Target, a dynein light chain from Alveolata: MESKDGKNAKIVIRNQEMPEDMRKDAEEQATKAVEMYKHVRDIADHIRRFFDSKHQPTWNCIVGRYFGSKVTYESKRYIYFSIGQLSVLLWRCA

Starting design, a 75-residue minibinder: MSRRLRLEQRGGDEIVPELEEAAGPLAEEVVILARADPATIRAYRRAAERLRREGYNVEVEVDGDYVILEISRRR

Structure prediction before any mutation:
Amino acid sequence: MESKDGKNAKIVIRNQEMPEDMRKDAEEQATKAVEMYKHVRDIADHIRRFFDSKHQPTWNCIVGRYFGSKVTYESKRYIYFSIGQLSVLLWRCA
Amino acid sequence: MSRRLRLEQRGGDEIVPELEEAAGPLAEEVVILARADPATIRAYRRAAERLRREGYNVEVEVDGDYVILEISRRR
């Protein structure tokens, strides 16, 4: 649901190599996390814990504003998206 | 010209934050959660030293199987 106050999350996929079910999980959990938590540490931890539990550990997660990245990842285990003003990088290394 | 935080993988599993000159907003608040293996922990502590010299507040914390790097602007 789009919020009127400008802090509600709109998700934009920036780059991905991830199965659709995992992508949907990432979007759903990021949406839940920004609704539940104010601090980016808690948001990142929420997403990471979910992926470790459902999609086999070990996932790396970066949440923040205004960062770039270049990472090596396991095939089909990478997504980079924004949710509101936050960027989320989620990936798994072998 | 702003400086932007770039996360670059070096030497296999190490992900090292770097500062680069780039147009765009400065990094304000970035958190990295990664597996707490010894190489990653060492890399993050070295990166924290570099970023602190560049004026960032940086905390490195090991929590269970994860290492957490929190980067924010000083003040």

The site centered on the target's strands at Asn60–Gly64 and Gly68–Lys70, which paired with the binder's third and first strands, respectively. Around them lay Trp91, several loop residues, and a helix bearing Arg41, Ala44, Asp45, Arg48 and Asp52. Both chains had a Tyr66. All structures and effects described here are model predictions, untested by experiment.

## Mutant 1: Q9H

The binder's Gln9, in its first strand, hydrogen-bonded to the target's Lys70 and Thr72 and rested against Val71. With histidine there, the score was essentially unchanged, and the starting sequence remained the working design. His9 paired with the backbone of both Lys70 and Thr72 and reached Trp91, while the binder's Ile15 lost touch with that tryptophan. Gains and losses may have canceled.

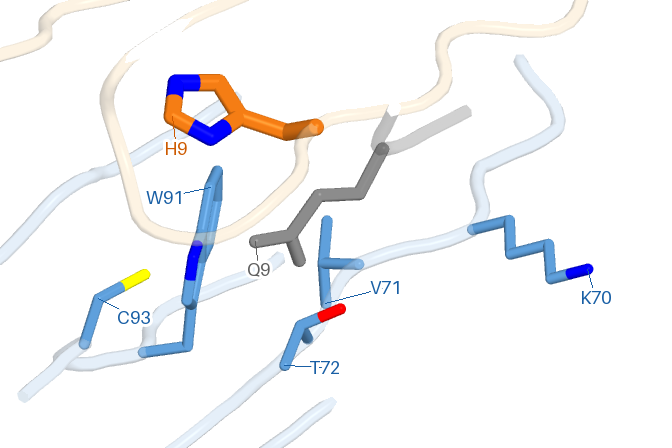
Q9H beside target Lys70, Val71, Thr72 and Trp91, with the old side chain gray, the new one orange and target residues blue. These views use one predicted model apiece and draw its polar contacts as dashes; the text goes by what most predictions agree on, which may be fewer bonds.

## Mutant 2: I15L and A23P

The binder's Ile15, in the second strand, leaned on the target's Trp91, whereas Ala23 sat in a loop with no lasting target contact. The double mutant scored above the start and became the working design. Leu15 still met Trp91, and Pro23 had no regular partner. Leucine may have fitted the aromatic ring better, or proline may have stiffened the loop; their contributions could not be separated.

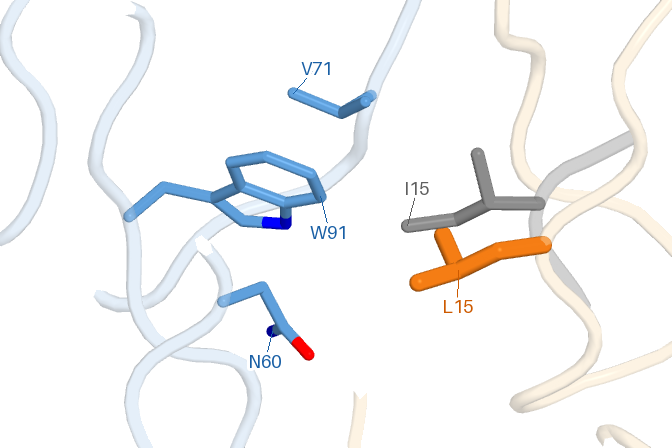
I15L with target Asn60, Val71 and Trp91.

## Mutant 3: P25F and E61Y

Pro25, in a binder loop, lay against the target's Tyr66, and the binder's Glu61 formed a salt bridge with target Arg41. When both became aromatic, computed binding went down, and the pair was dropped. No reliable pose emerged. Giving up the charge pair or loosening the loop could each have been responsible.

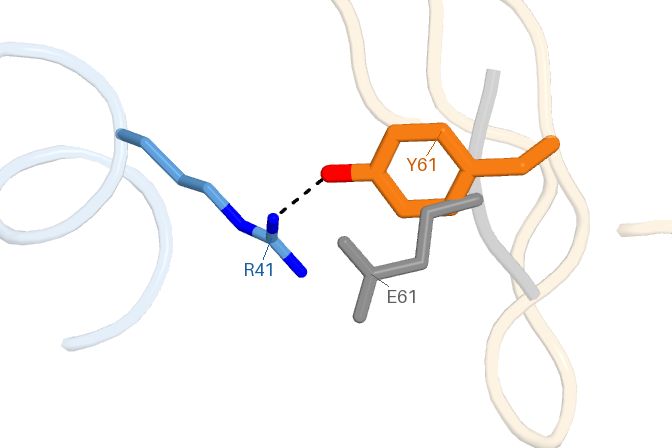
E61Y beside target Arg41.

## Mutant 4: Q9N and Y66D

The binder's Gln9 bonded to the backbone of target Lys70 and Thr72. The binder's Tyr66, in the fifth strand, contacted target Arg48 and Thr58 and hydrogen-bonded to Asp52 and the Trp59 backbone. This mutant was inferior by the score and was discarded. Its placement was uncertain. Aspartate would remove the ring and bring a negative charge toward Asp52, but the shorter residue at position 9 might also have mattered.

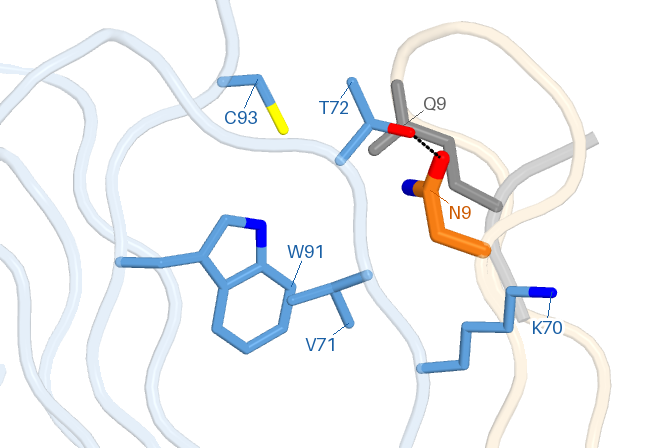
Q9N with target Lys70, Val71, Thr72 and Trp91.

## Mutant 5: L5K

The binder's Leu5, in the first strand, engaged the target only through a backbone hydrogen bond to Gly68. The lysine mutant scored below the working design, so leucine stayed. The complex could not be modeled with confidence. Lysine can make the same backbone bond, which suggested that the leucine side chain mattered indirectly, perhaps by supporting the binder's fold.

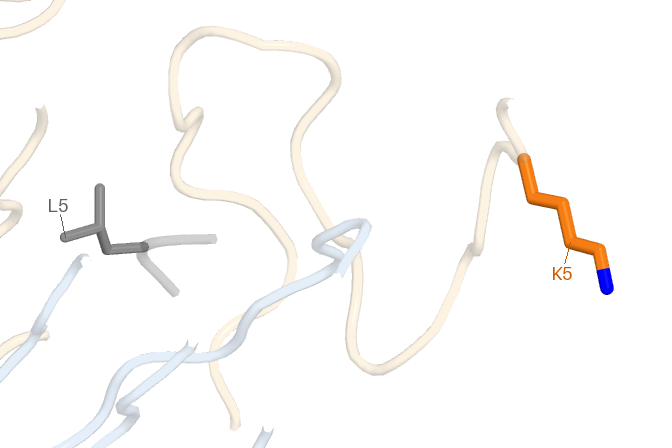
L5K laid onto the earlier design's pose, with no target residue near enough to draw.

## Mutant 6: Q9N

Here the binder's Gln9, partner of target Lys70 and Thr72, was shortened by one methylene with no accompanying mutation. Computed binding fell, and glutamine was retained. Asn9 preserved both hydrogen bonds and touched Val71, though the binder's Glu70 no longer rested on target Arg41. The local contacts offered no clear explanation.

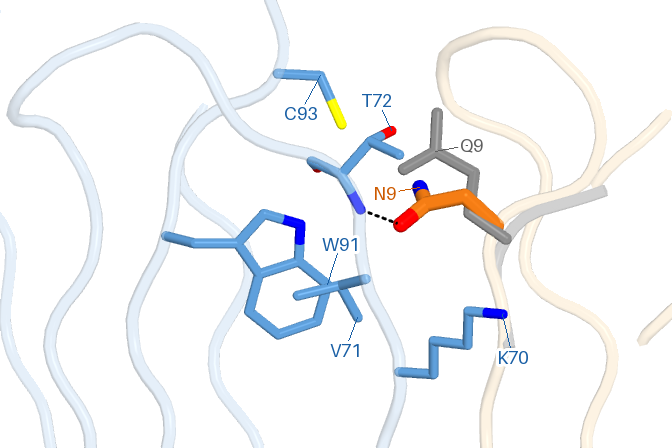
Q9N amid target Lys70, Val71, Thr72 and Trp91.

## Mutant 7: D13N

Asp13 occupied a binder loop and had no persistent contact with the target. Replacing it with the neutral amide raised computed binding, and the mutation joined the working design. Asn13 only grazed target Asn60 and Cys93. Nearby, the binder's Gln9 gained a hydrogen bond to Trp91 as Leu15 lost contact with it. An uncharged group may have been easier to accommodate at this rim, since a carboxylate is costly to shield from water.

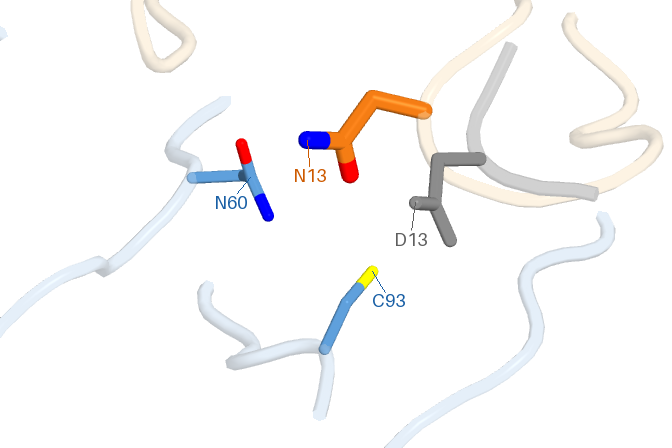
D13N near target Asn60 and Cys93.

## Mutant 8: V30Y and Y66W

The binder's Val30, in the third strand, sat against target Phe67, while the binder's Tyr66 lay on Arg48 and Thr58 and bonded to Asp52 and Trp59. With both enlarged, the mutant scored far below the working design and was rejected. No dependable pose was found. Tyrosine might have crowded Phe67, and tryptophan lacked the hydroxyl of the old residue; either could have contributed.

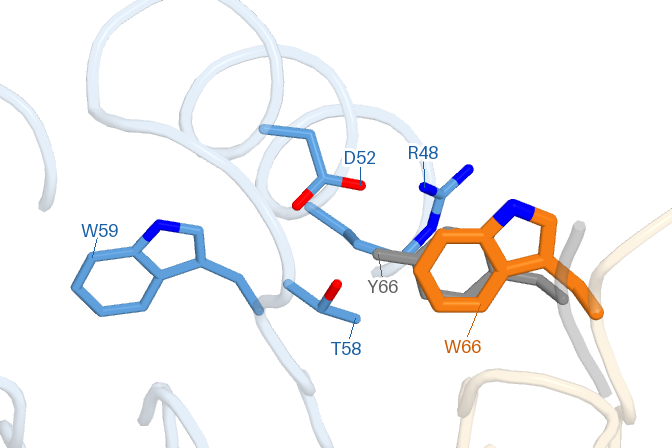
Y66W with target Arg48, Asp52, Thr58 and Trp59.

## Mutant 9: Y66I

Isoleucine replaced the binder's Tyr66, which had bridged the target's helix at Arg48 and Asp52 and its loop at Thr58 and Trp59. The result was inferior by the score, and tyrosine stayed. Ile66 touched only Arg48, losing the Thr58 contact and both hydrogen bonds. Hydrophobicity alone was apparently insufficient where a long ring with a polar tip had fitted.

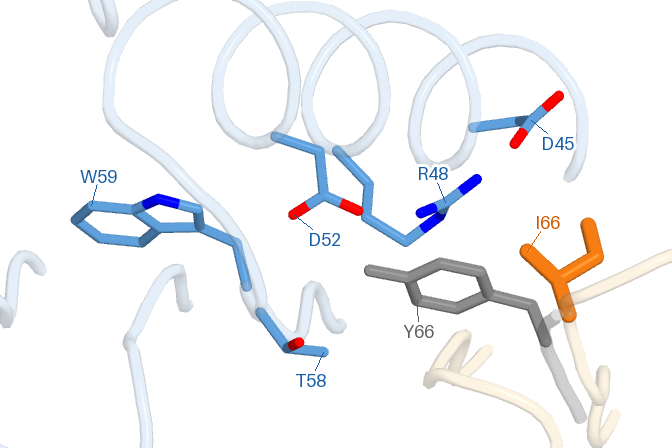
Y66I facing target Asp45, Arg48, Asp52, Thr58 and Trp59.

## Mutant 10: L33M

The binder's Leu33, in the third strand, paired with the backbone of target Cys61 and pressed against Ala44, Asp45 and Arg48. With methionine, computed binding went up, making this the working design. Met33 held all those contacts and added Arg41. Its longer, unbranched chain probably followed the helix surface more closely. Other contacts shifted too: the binder's Arg4 engaged target Tyr66 and Phe67, while Gln9 lost its bond to Trp91.

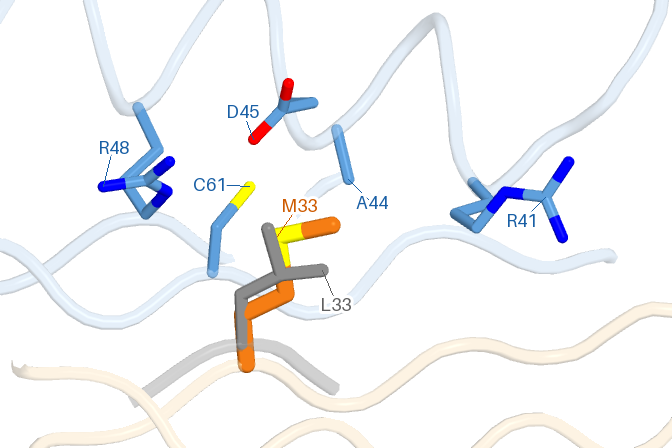
L33M with target Arg41, Ala44, Asp45, Arg48 and Cys61.

## Mutant 11: Q9R and I32V

The binder's Gln9 contacted target Lys70, Val71 and Thr72, and its Ile32, in the third strand, met target Ile62. Together, the two mutations lowered computed binding sharply, and neither was kept. Arg9 still bonded to Lys70 and Thr72 but lost Val71 and the bond to the Thr72 backbone. Val32 still reached Ile62 with one carbon fewer. A poorer fit at either position could have explained the drop.

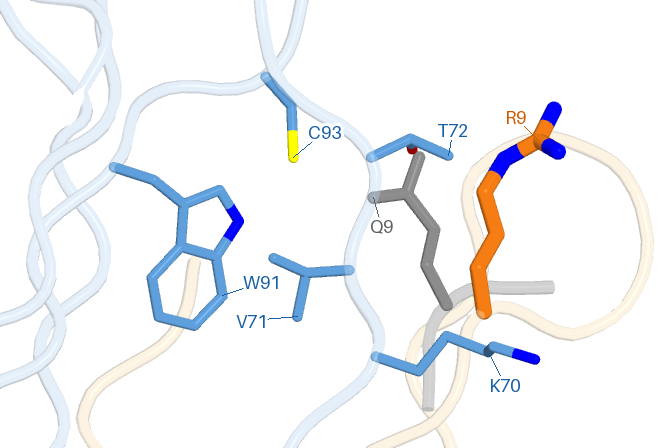
Q9R beside target Lys70, Val71, Thr72 and Trp91.

## Mutant 12: E20A

The binder's Glu20, in the second strand, only brushed target Gly68. The alanine mutant scored below the working design and was set aside. Ala20 had no stable target contact, and the binder's Ala22 lost its contact with the target's Tyr66. Alanine favors strands only weakly, so this stretch may have become less well positioned.

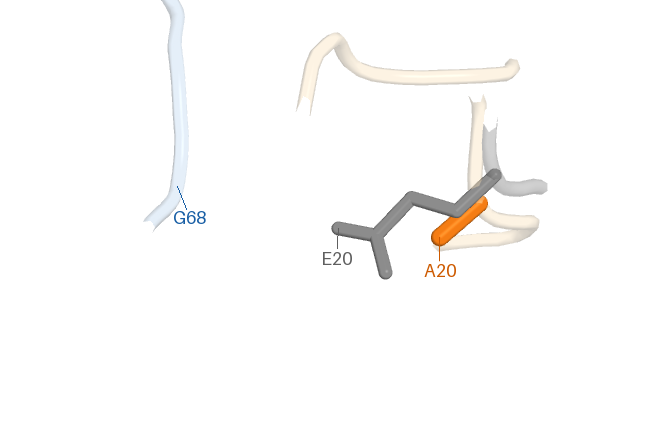
E20A near target Gly68.

## Mutant 13: Y66R

The binder's Tyr66 now lay against target Arg48, Asp52, Thr58 and Trp59, still making its hydrogen bonds. Arginine in its place proved inferior by the score and was not adopted. Arg66 formed a salt bridge with Asp52, but it sat close to the like-charged Arg48 and lost Thr58 and Trp59. As with isoleucine, satisfying part of this patch seemed unable to replace tyrosine's fit across all of it.

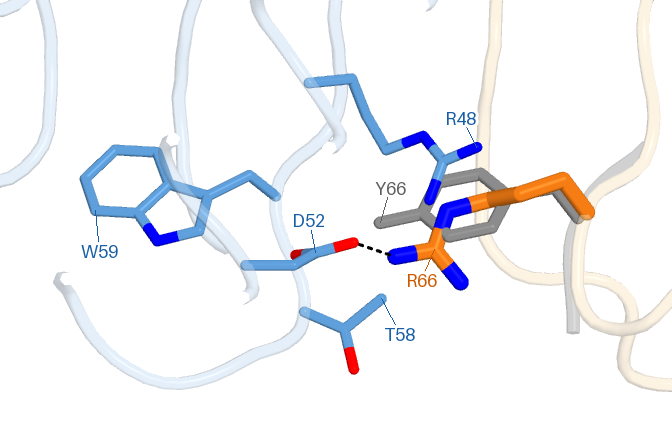
Y66R with target Arg48, Asp52, Thr58 and Trp59.

## Mutant 14: L26P and Y44H

Neither the binder's Leu26, in a loop, nor its Tyr44, in the helix, made sustained contact with the target. The double mutant scored far above the working design and replaced it. Pro26 and His44 likewise had no steady target partners, so the contacts did not account for the gain. Proline may have stabilized the loop leading into the third strand, or histidine may have suited the fold, but neither was tested alone.

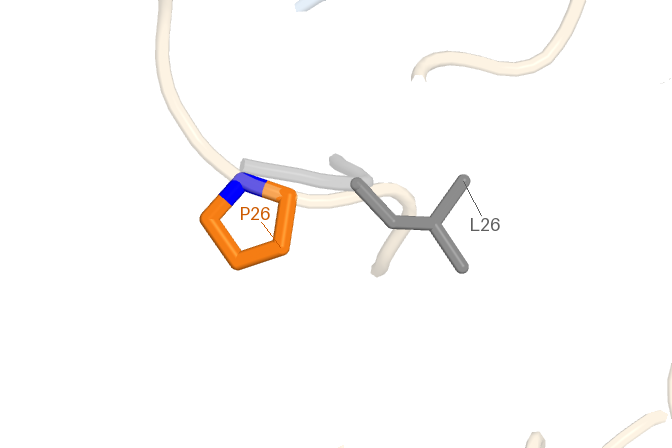
L26P, with no target residue within drawing range.

## Mutant 15: L5Y

Tyrosine replaced the binder's Leu5, whose sole link to the target was the backbone bond to Gly68. Computed binding dropped steeply, and the working design stood. Tyr5 retained that bond, and no contact change explained the loss. Taken with the lysine result, this suggested a need for leucine's compact, nonpolar shape, possibly within the binder itself.

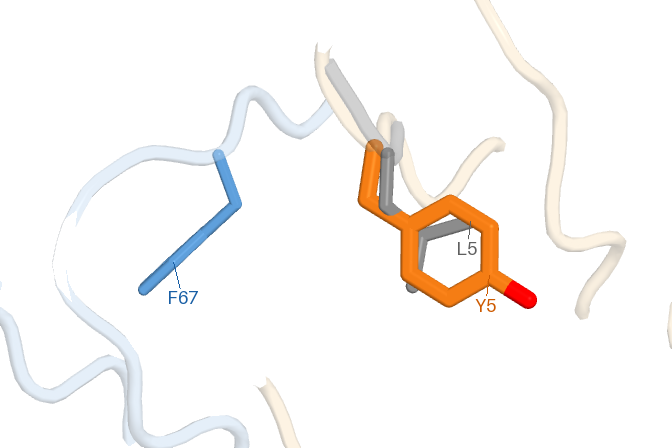
L5Y near target Phe67.

## Mutant 16: L5F and M33P

The binder's Leu5 bonded to target Gly68, while Met33 paired with Cys61 and lay along Arg41, Ala44, Asp45 and Arg48. This mutant was far inferior by the score and was abandoned. It yielded no trustworthy pose. Proline lacks a backbone NH and tends to disrupt strand pairing, but phenylalanine could also have hurt, as tyrosine had at position 5.

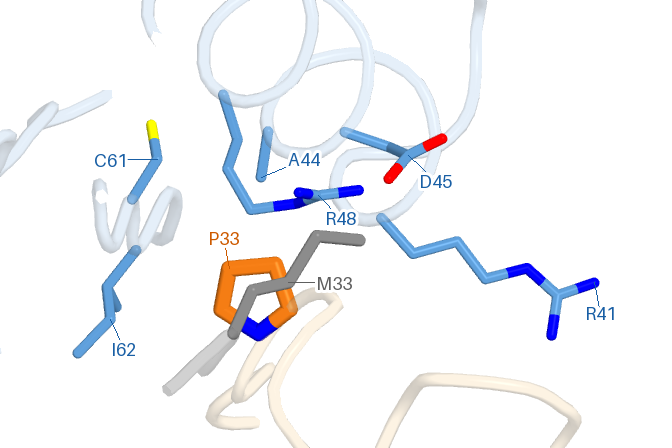
M33P with target Arg41, Ala44, Asp45, Arg48, Cys61 and Ile62.

## The resulting design and the target's preferences

The best design overall was mutant 14, carrying D13N, I15L, A23P, L26P, L33M and Y44H. It scored far above the start, with a confidently predicted interface.

Its sequence: MSRRLRLEQRGGNELVPELEEAPGPPAEEVVIMARADPATIRAHRRAAERLRREGYNVEVEVDGDYVILEISRRR

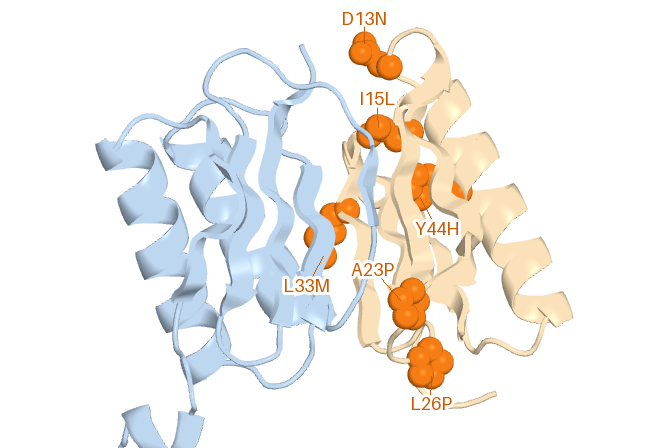
The final complex, with the target pale blue, the binder pale orange and side chains differing from the start shown as orange spheres.

The predictions favored a binder that paired with both target strands: Leu5, Leu7 and Gln9 along target Gly68 and Lys70, and Val31, Met33 and Arg35 along target Val63, Cys61 and Asn60. Nonpolar side chains at binder positions 7, 15, 30 and 32 covered target Ile62, Phe67 and Trp91. Against the target's helix, the preferred residues were a flexible methionine at binder position 33 and a tyrosine at 66, whose ring and hydroxyl served the patch from Arg48 to Trp59. The binder's Glu61 supplied a countercharge to Arg41.

Elsewhere in the binder, the models favored glutamine or histidine at 9, neutral asparagine at 13, and keeping Leu5 and Glu20. Loop prolines at 23 and 26 accompanied gains, though each came with a second mutation. The predictions argued against lysine or aromatic residues at 5, asparagine at 9, replacing the binder's Tyr66 and, less certainly, proline within a pairing strand.